Target, a bacterial DUF1579 domain-containing protein: MTDREREFTEQMRNVVLIGNFTIEGRERRDGLPERYEITEVSKLEGDRWRFNARVKYGNVDVTLPVVVPMVWAGDTPMISITDFAIPGLGDEFGARVVFYDNRYAGTWDHGEYGGMMYGTIEPLAGQ

Starting minibinder, 69 residues: SMTTAELMKRVLEKLAAGNDDDPQVMEDLNELTRRALAGDEDAQNALTILFFAIGSGEEMFDIFAESVQ

Folding the sequences together gives this model.
């Protein structure tokens, strides 16, 4: 792994992404809350990275192996999902999310829906 | 056996209906995880989409469930 890859791996250990997302064309433009917990990230083959990511909603509390492509603009990493398709899913999913200076920001899209997502990267309690 | 899209849809529909305590939700997520760890690219993509939807909450459940054929 390169120095920038090692640094990203360390920065994303036991953190939470706390922020907001938007849905364009909806009445609420101020954003809706979102929360993603990341226990660790690891480089796979090629441009693929695995985020071991915990999500919680109501009685659902699960850690999922989230595999995404990453690209780099200099020392700045970006999730670059351009066309995730699944047979039976009517539209493709996309998301382009940069990480820098304890912030994340990007876009998401699915069919005619889309919007922004953004927030801060904070340590999980008990680090 | 159920397809990746069918499992994904069932998870999203149960969450949208407020049935997040139904053991079927965790069973479907576990099956998708098993497929993803075995190298199934559709299951990997489904888990990524589900991660985004669950982290964003109920407004996303209907959007993604509606798109599944």
């Amino acid at each position: 792994m390169t120095d920038r890859e090692r640094e990203f791996t360390e920065q994303m250990r036991n953190v939470v992404l706390i922020g907001n997302f938007t849905i364009e064309g909806r009445e609420r433009r101020d954003g809706l809350p979102e929360r993603y917990e990341i226990t660790e990230v690891s480089k796979l083959e090629g441009d693929r990275w695995r985020f071991n990511a915990r999500v919680k909603y109501g009685n659902v509390d699960v850690t999922l192996p989230v595999v995404v492509p990453m690209v780099w603009a200099g020392d700045t990493p970006m999730i670059s999902i351009t066309d995730f398709a699944i047979p039976g899913l009517g539209d493709e999913f996309g998301a382009r999310v940069v990480f820098y200076d304890n912030r994340y920001a990007g876009t998401w899209d699915h069919g005619e829906y889309g919007g922004m997502m953004y927030g801060t990267i904070e340590p999980l309690a008990g680090q | 056996s159920m397809t990746t899209a069918e499992l994904m849809k069932r998870v999203l529909e149960k969450l949208a209906a407020g049935n997040d305590d139904d053991p079927q939700v965790m069973e479907d997520l576990n099956e998708l995880t098993r497929r993803a760890l075995a190298g199934d690219e559709d299951a990997q993509n489904a888990l990524t989409i589900l991660f985004f939807a669950i982290g964003s909450g109920e407004e996303m459940f209907d959007i993604f469930a509606e798109s599944v054929q």

The target's site is a set of strands carrying aromatic and aliphatic side chains, including Phe21, Tyr36, Val55, Leu64, Val66 and Phe93, bordered by a loop from Phe84 to Asp91. The binder meets it mainly with its third and fourth helices. Every structure and every effect on binding described here is computed by a model, not measured. Each variant makes its replacements in the current lead, which at first is the starting binder.

## Variant 1

Binder Asn45, in helix 3, rests against target Phe84 and Ile86 and hydrogen-bonds to the Ala85 backbone. What does Asn45→Lys do?

It is predicted to leave binding about the same and is not kept. Lysine preserves these contacts, although binder Gln44 loses its hydrogen bond to target Arg48.

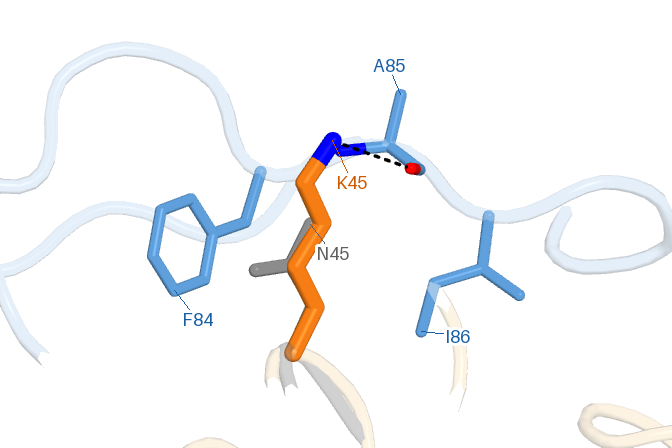
Asn45→Lys, with the old side chain gray, the new one orange, and target Phe84, Ala85 and Ile86 blue. Only one of the repeated predictions is pictured each time, with dashes for its possible hydrogen bonds; the text counts only contacts that most of the models share.

## Variant 2

Binder Phe51, in helix 3, contacts target Tyr36, Ala53, Val55 and Val66, while binder Val68 grazes target Gly88 and Leu89. How do Phe51→Tyr and Val68→Thr fare?

Little change in binding is expected, so the current lead stands. Tyrosine adds a hydrogen bond to the target's Glu37 backbone and threonine meets Leu89, but lost bonds to target Ala85 and Gly90 may offset this.

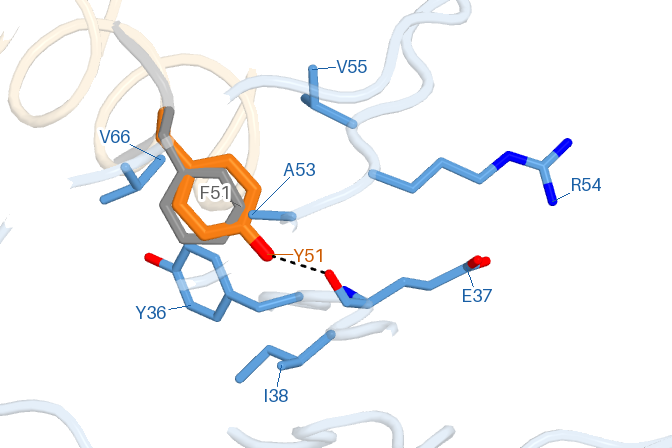
Phe51→Tyr among target Tyr36, Glu37, Ala53, Val55 and Val66.

## Variant 3

In helix 4, binder Glu59 forms salt bridges with target Arg26 and Arg28, and binder Ser67 hydrogen-bonds to target Gly90 and His110. What follows from Glu59→Gln with Ser67→Lys?

The pair is predicted to be neutral and is set aside. Glutamine hydrogen-bonds to target Arg29, and lysine pairs with target Asp91 and Glu112. Salt bridges gained in one place plausibly balance those lost in another.

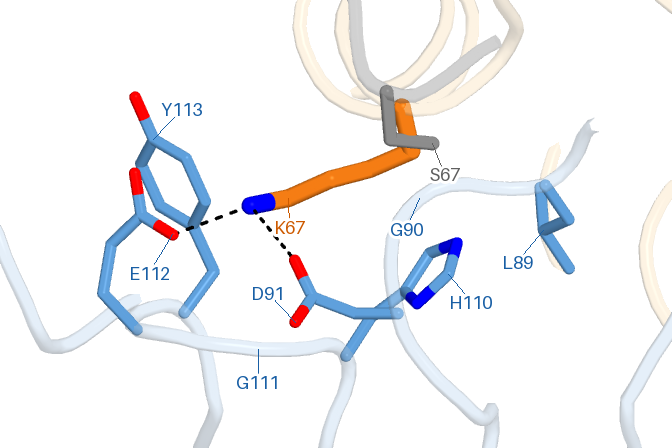
Ser67→Lys near target Asp91, His110, Glu112 and Tyr113.

## Variant 4

Asp21, in a binder loop, touches target Asn59. Does Asp21→Thr matter?

It is expected neither to help nor to hurt, and aspartate stays. Threonine makes the same contact, which apparently needs no negative charge.

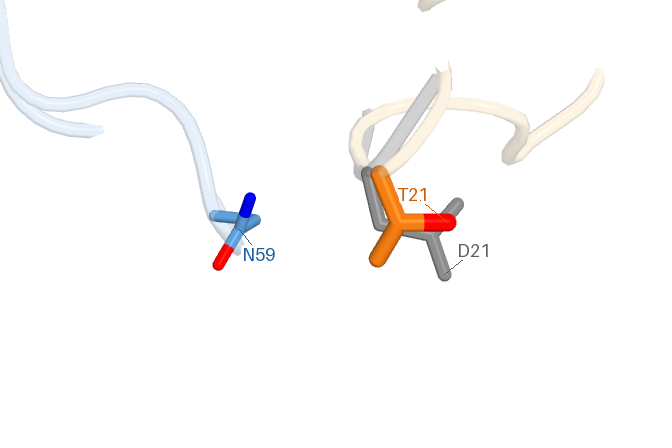
Asp21→Thr beside target Asn59.

## Variant 5

Binder Phe64, in helix 4, lies against target Phe93 and His110. What happens when Phe64→Ile accompanies Asn45→Lys, at the target's Phe84 loop?

Predicted binding hardly moves, and neither is retained. Lysine again preserves the loop contacts, while isoleucine only brushes His110. New packing of binder Ala5 and Met8 against target Leu89 may compensate for the missing ring.

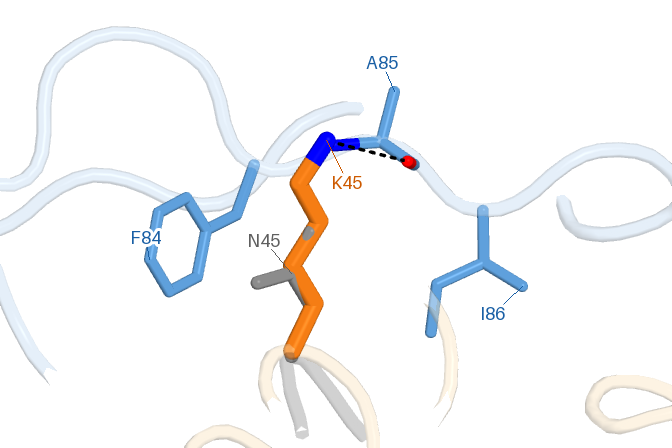
Asn45→Lys against target Phe84, Ala85 and Ile86.

## Variant 6

Binder Leu47, in helix 3, makes nonpolar contact with target Leu64 and Pro65. What is the effect of Leu47→Thr?

This replacement is predicted to improve binding, and the variant becomes the current lead. Threonine still touches Pro65 and now hydrogen-bonds to its backbone. The likely advantage is a hydroxyl that can satisfy an exposed backbone group on the strand, as leucine's side chain cannot. Binder helix 1 also settles against target Leu89, which may contribute.

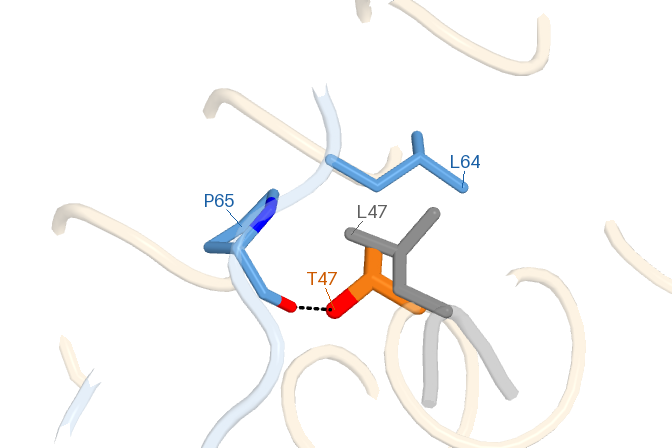
Leu47→Thr beside target Leu64 and Pro65.

## Variant 7

Binder Leu29, in helix 2, touches target Val62, and binder Met60, in helix 4, lies against target Phe21 and Trp108. What do Leu29→Phe and Met60→Glu do together?

They are expected to hurt binding and are dropped. Phenylalanine additionally reaches target Val60 and Leu64, but glutamate loses Trp108. Placing a charge against an aromatic surface is probably costly, though the bulkier ring at 29 could share the blame.

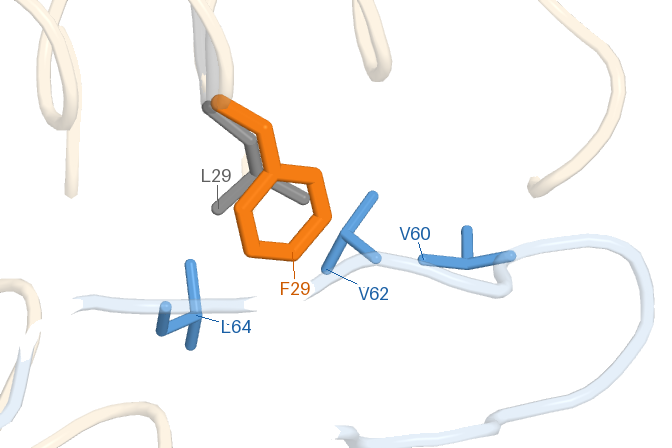
Leu29→Phe with target Val60, Val62 and Leu64.

## Variant 8

Binder Gly55, in helix 3, lies just within reach of target Arg35, Tyr36 and Val55. How does Gly55→Trp fare?

It is predicted to impair binding, so glycine stays. Tryptophan contacts those residues and target Lys56 and hydrogen-bonds to the Arg35 backbone, but binder Phe52 loses target Met117. The large ring may disturb how the helix sits, despite its added contacts.

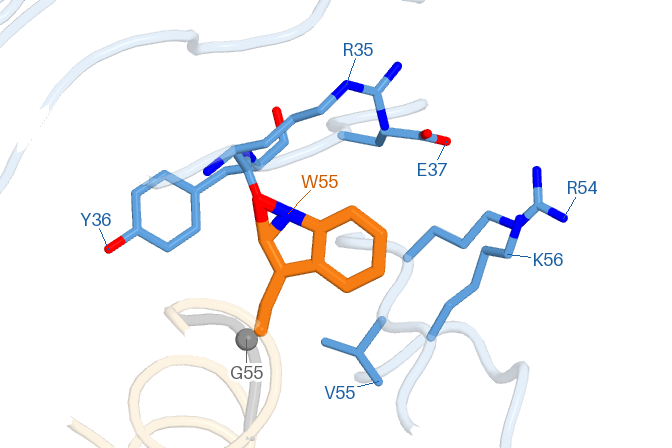
Gly55→Trp among target Arg35, Tyr36, Val55 and Lys56.

## Variant 9

Binder Ile54, in helix 3, meets target Val55 and Tyr57, while binder Met60 meets target Phe21 and Trp108. What comes of Ile54→Leu with Met60→Gly?

Binding is predicted to hold steady, and the current lead remains. Leucine keeps isoleucine's partners, while glycine gives up nearly all of methionine's packing. This suggests that lost packing at 60 alone does not explain variant 7.

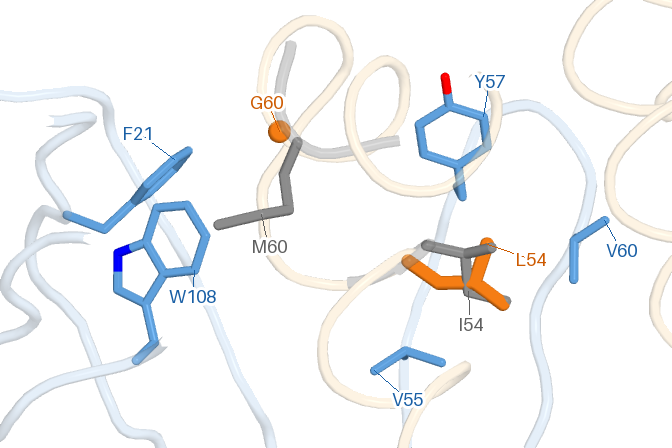
Ile54→Leu and Met60→Gly with target Phe21, Val55, Tyr57 and Trp108.

## Variant 10

With Thr47 in place, binder Asn45 touches only target Phe84. What does Asn45→Lys do in this setting?

Again it is expected to make little difference and is not adopted. Lysine simply takes over the Phe84 contact.

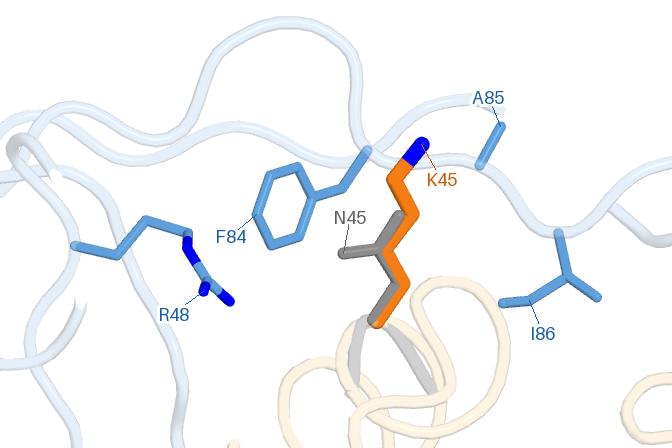
Asn45→Lys near target Arg48, Phe84, Ala85 and Ile86.

## Variant 11

Binder Phe51 sits among target Tyr36, Ala53, Val55 and Val66, and binder Phe61, in helix 4, leans on target Tyr57. What results from Phe51→Ala with Phe61→Ile?

The pair is expected to help binding, and both join Thr47 in the current lead. Alanine trades the ring's partners for target Leu64, while isoleucine keeps Tyr57. Binder Thr47 now reaches Leu64 too, and binder Asn45 regains its bond to target Ala85. A smaller residue at 51 may let helix 3 sit more snugly, but neither replacement is tested alone, so neither can claim the gain.

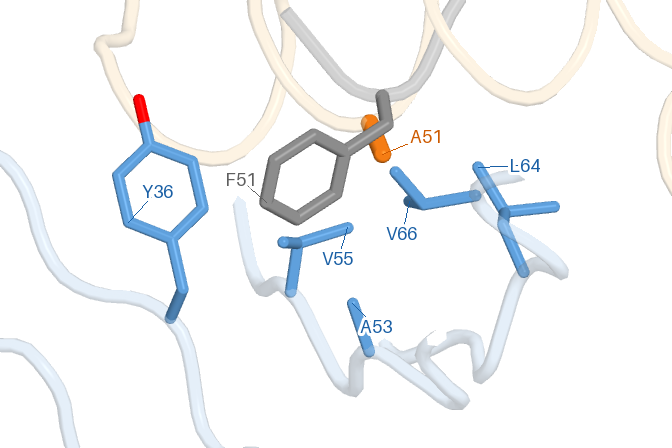
Phe51→Ala among target Tyr36, Ala53, Val55, Leu64 and Val66.

## Variant 12

In helix 3, binder Thr48 hydrogen-bonds to the target's Val67 backbone, and binder Ser56 to target Tyr36. How do Thr48→Ile and Ser56→Met affect binding?

No clear change is predicted, and neither is kept. Both bonds disappear, but isoleucine gains target Val68 and Phe93, and methionine gains target Trp108 and Met117. Nonpolar packing seems to make up for the polar losses.

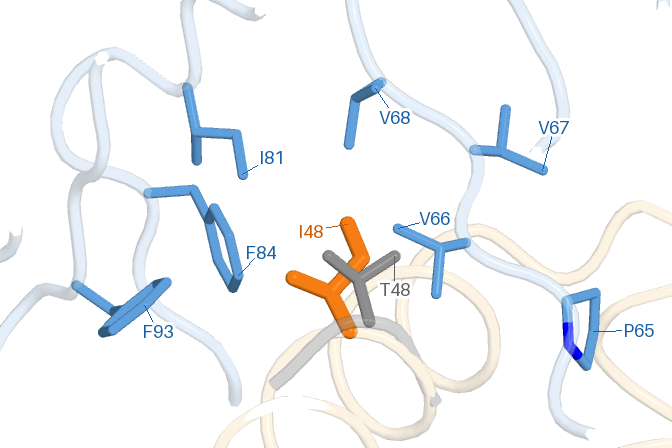
Thr48→Ile with target Val66, Val67, Val68, Phe84 and Phe93.

## Variant 13

Binder Asp42, in helix 3, touches target Pro87, and binder Ser67 now hydrogen-bonds to target Asp91 and His110. What about Asp42→Met with Ser67→Leu?

Expected binding is much the same, leaving the current lead in place. Methionine keeps Pro87, while leucine rests against target His110 and Tyr113, perhaps making up for serine's bonds.

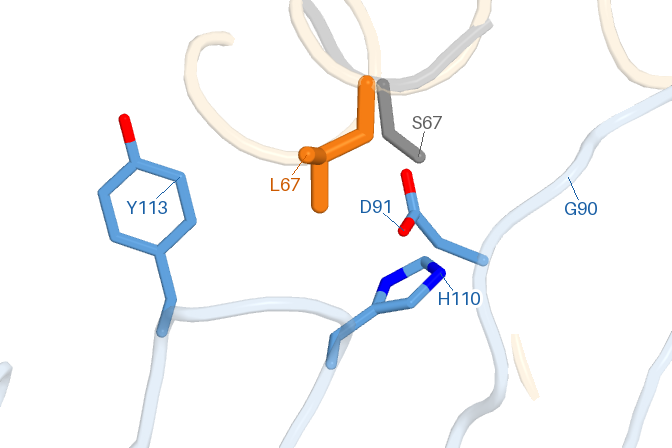
Ser67→Leu near target Gly90, Asp91, His110 and Tyr113.

## Variant 14

Binder Met8, in helix 1, contacts target Ile86 and Leu89. Does Met8→Ile shift the balance?

The predicted effect is negligible, so methionine stays. Isoleucine has the same partners, suggesting that either hydrophobic shape suits this loop.

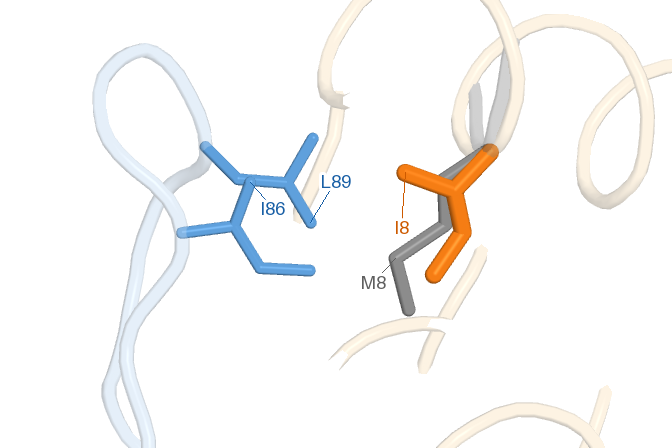
Met8→Ile against target Ile86 and Leu89.

## Variant 15

Binder Asn45 touches target Phe84 and hydrogen-bonds to the Ala85 backbone. What does Asn45→Met bring?

It is predicted neither to improve nor to impair binding and is passed over. Methionine loses the bond but lies along target Phe84, Ala85 and Ile86, apparently an even trade.

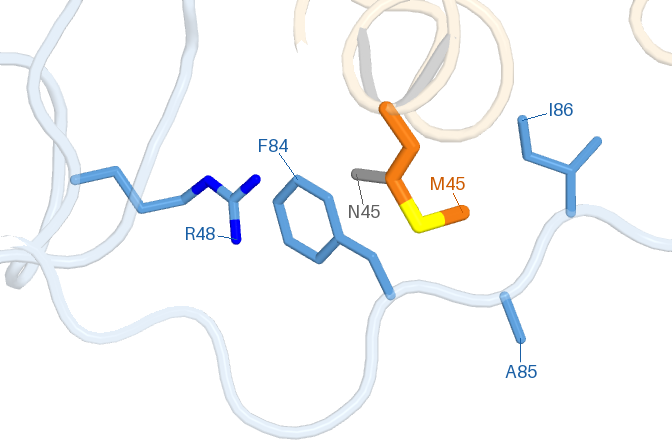
Asn45→Met near target Arg48, Phe84, Ala85 and Ile86.

## Variant 16

Binder Ile54 now contacts target Val55, Lys56, Tyr57 and Val60. What if Ile54→Met is combined with Asn45→Lys, beside target Phe84 and Ala85?

Binding is expected to stay level, and neither is carried forward. Methionine retains only Val55 and Tyr57, while lysine adds target Ile86, so small losses and gains may cancel.

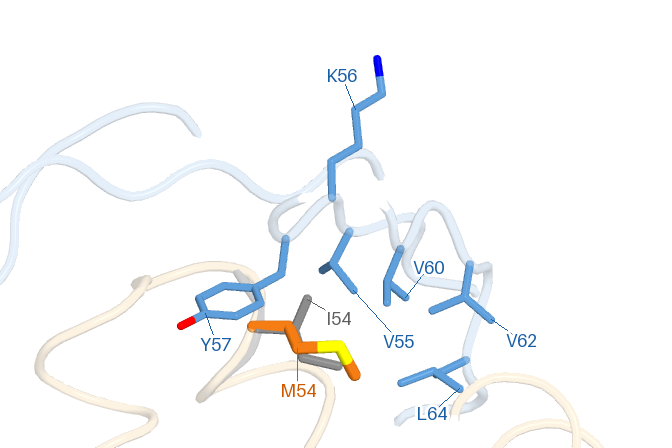
Ile54→Met with target Val55, Lys56, Tyr57 and Val60.

## Variant 17

Binder Met60 touches target Phe21 and Trp108, and binder Ile61 touches target Tyr57. How do Met60→Ser and Ile61→Met fare?

They leave predicted binding roughly unchanged, and the current lead holds. Methionine keeps Tyr57, and serine keeps only Phe21, as glutamate did. The contrast with variant 7 fits a penalty for charge at 60, without proving one.

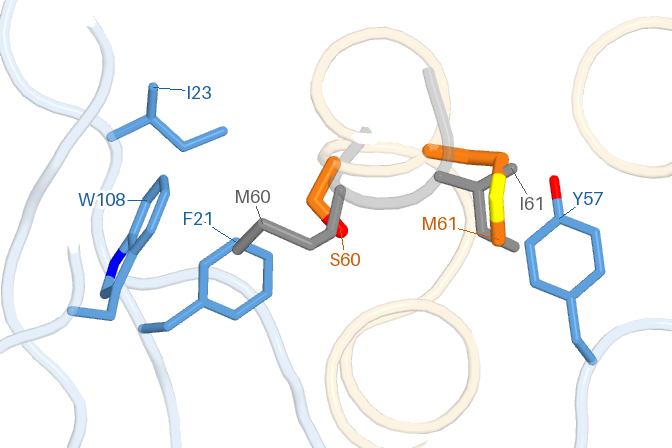
Met60→Ser and Ile61→Met with target Phe21, Ile23, Tyr57 and Trp108.

## Variant 18

Binder Ala5, in helix 1, touches target Leu89. What follows from Ala5→Ile?

It is expected to have little effect, and alanine remains. Isoleucine also reaches target Ile86 and Gly88, but binder Met8 loses Leu89, as though the neighbors compete for one patch.

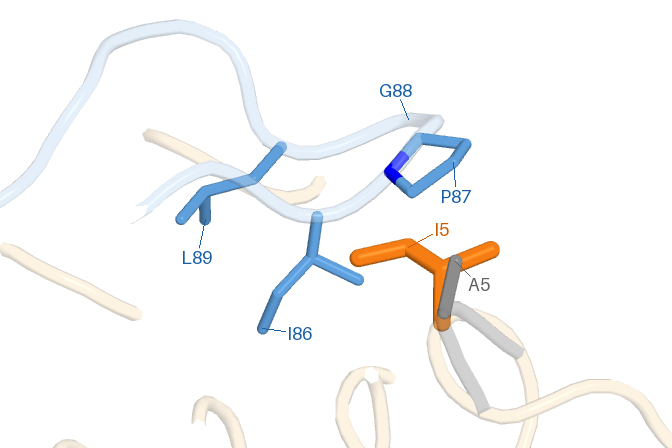
Ala5→Ile along target Ile86, Pro87, Gly88 and Leu89.

## Variant 19

Binder Phe64 rests on target Phe93 and His110. What does Phe64→Asn do?

Predicted binding is about the same, so it is not kept. Asparagine loses Phe93 but hydrogen-bonds to His110, and binder Glu59 gains a salt bridge with target Arg26. As in variant 5, the ring appears dispensable.

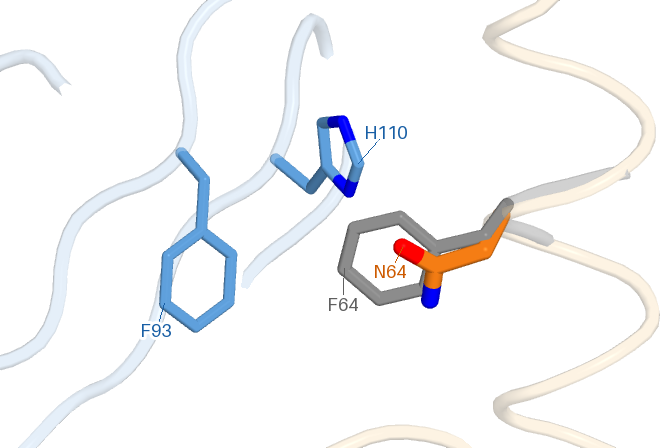
Phe64→Asn beside target Phe93 and His110.

## The best design and what the target favors

The best design carries Leu47→Thr, Phe51→Ala and Phe61→Ile, and is predicted to bind far better than the start.

Its sequence: SMTTAELMKRVLEKLAAGNDDDPQVMEDLNELTRRALAGDEDAQNATTILAFAIGSGEEMIDIFAESVQ

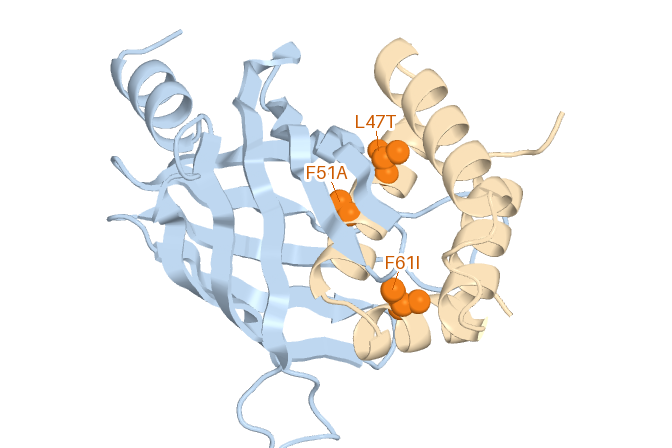
The whole final complex, with the target pale blue, the binder pale orange, and the side chains that differ from the start as orange spheres.

The predictions favor a binder whose helix 3 fits closely against the target's strands and hydrogen-bonds to their backbone: binder Thr47 to target Pro65, Thr48 to target Val67, and Gly55 to target Arg35. Threonine at 47 is the only gain traced to a single replacement. A small residue at 51 is favored together with isoleucine at 61.

Hydrophobic packing surrounds these bonds. Binder Ile49 and Phe52, neither of them varied, meet target Phe93, and an aliphatic side chain at binder position 54 covers target Val55 and Tyr57. Binder positions 5, 8, 21, 45, 64 and 67 accept the alternatives tried with no predicted gain, and 48 and 56 can jointly exchange hydrogen bonds for packing.

The predictions disfavor tryptophan at binder position 55, and glutamate at 60 combined with phenylalanine at 29. They point toward keeping 55 tiny and 60 uncharged, and away from adding bulk merely to touch more of the target.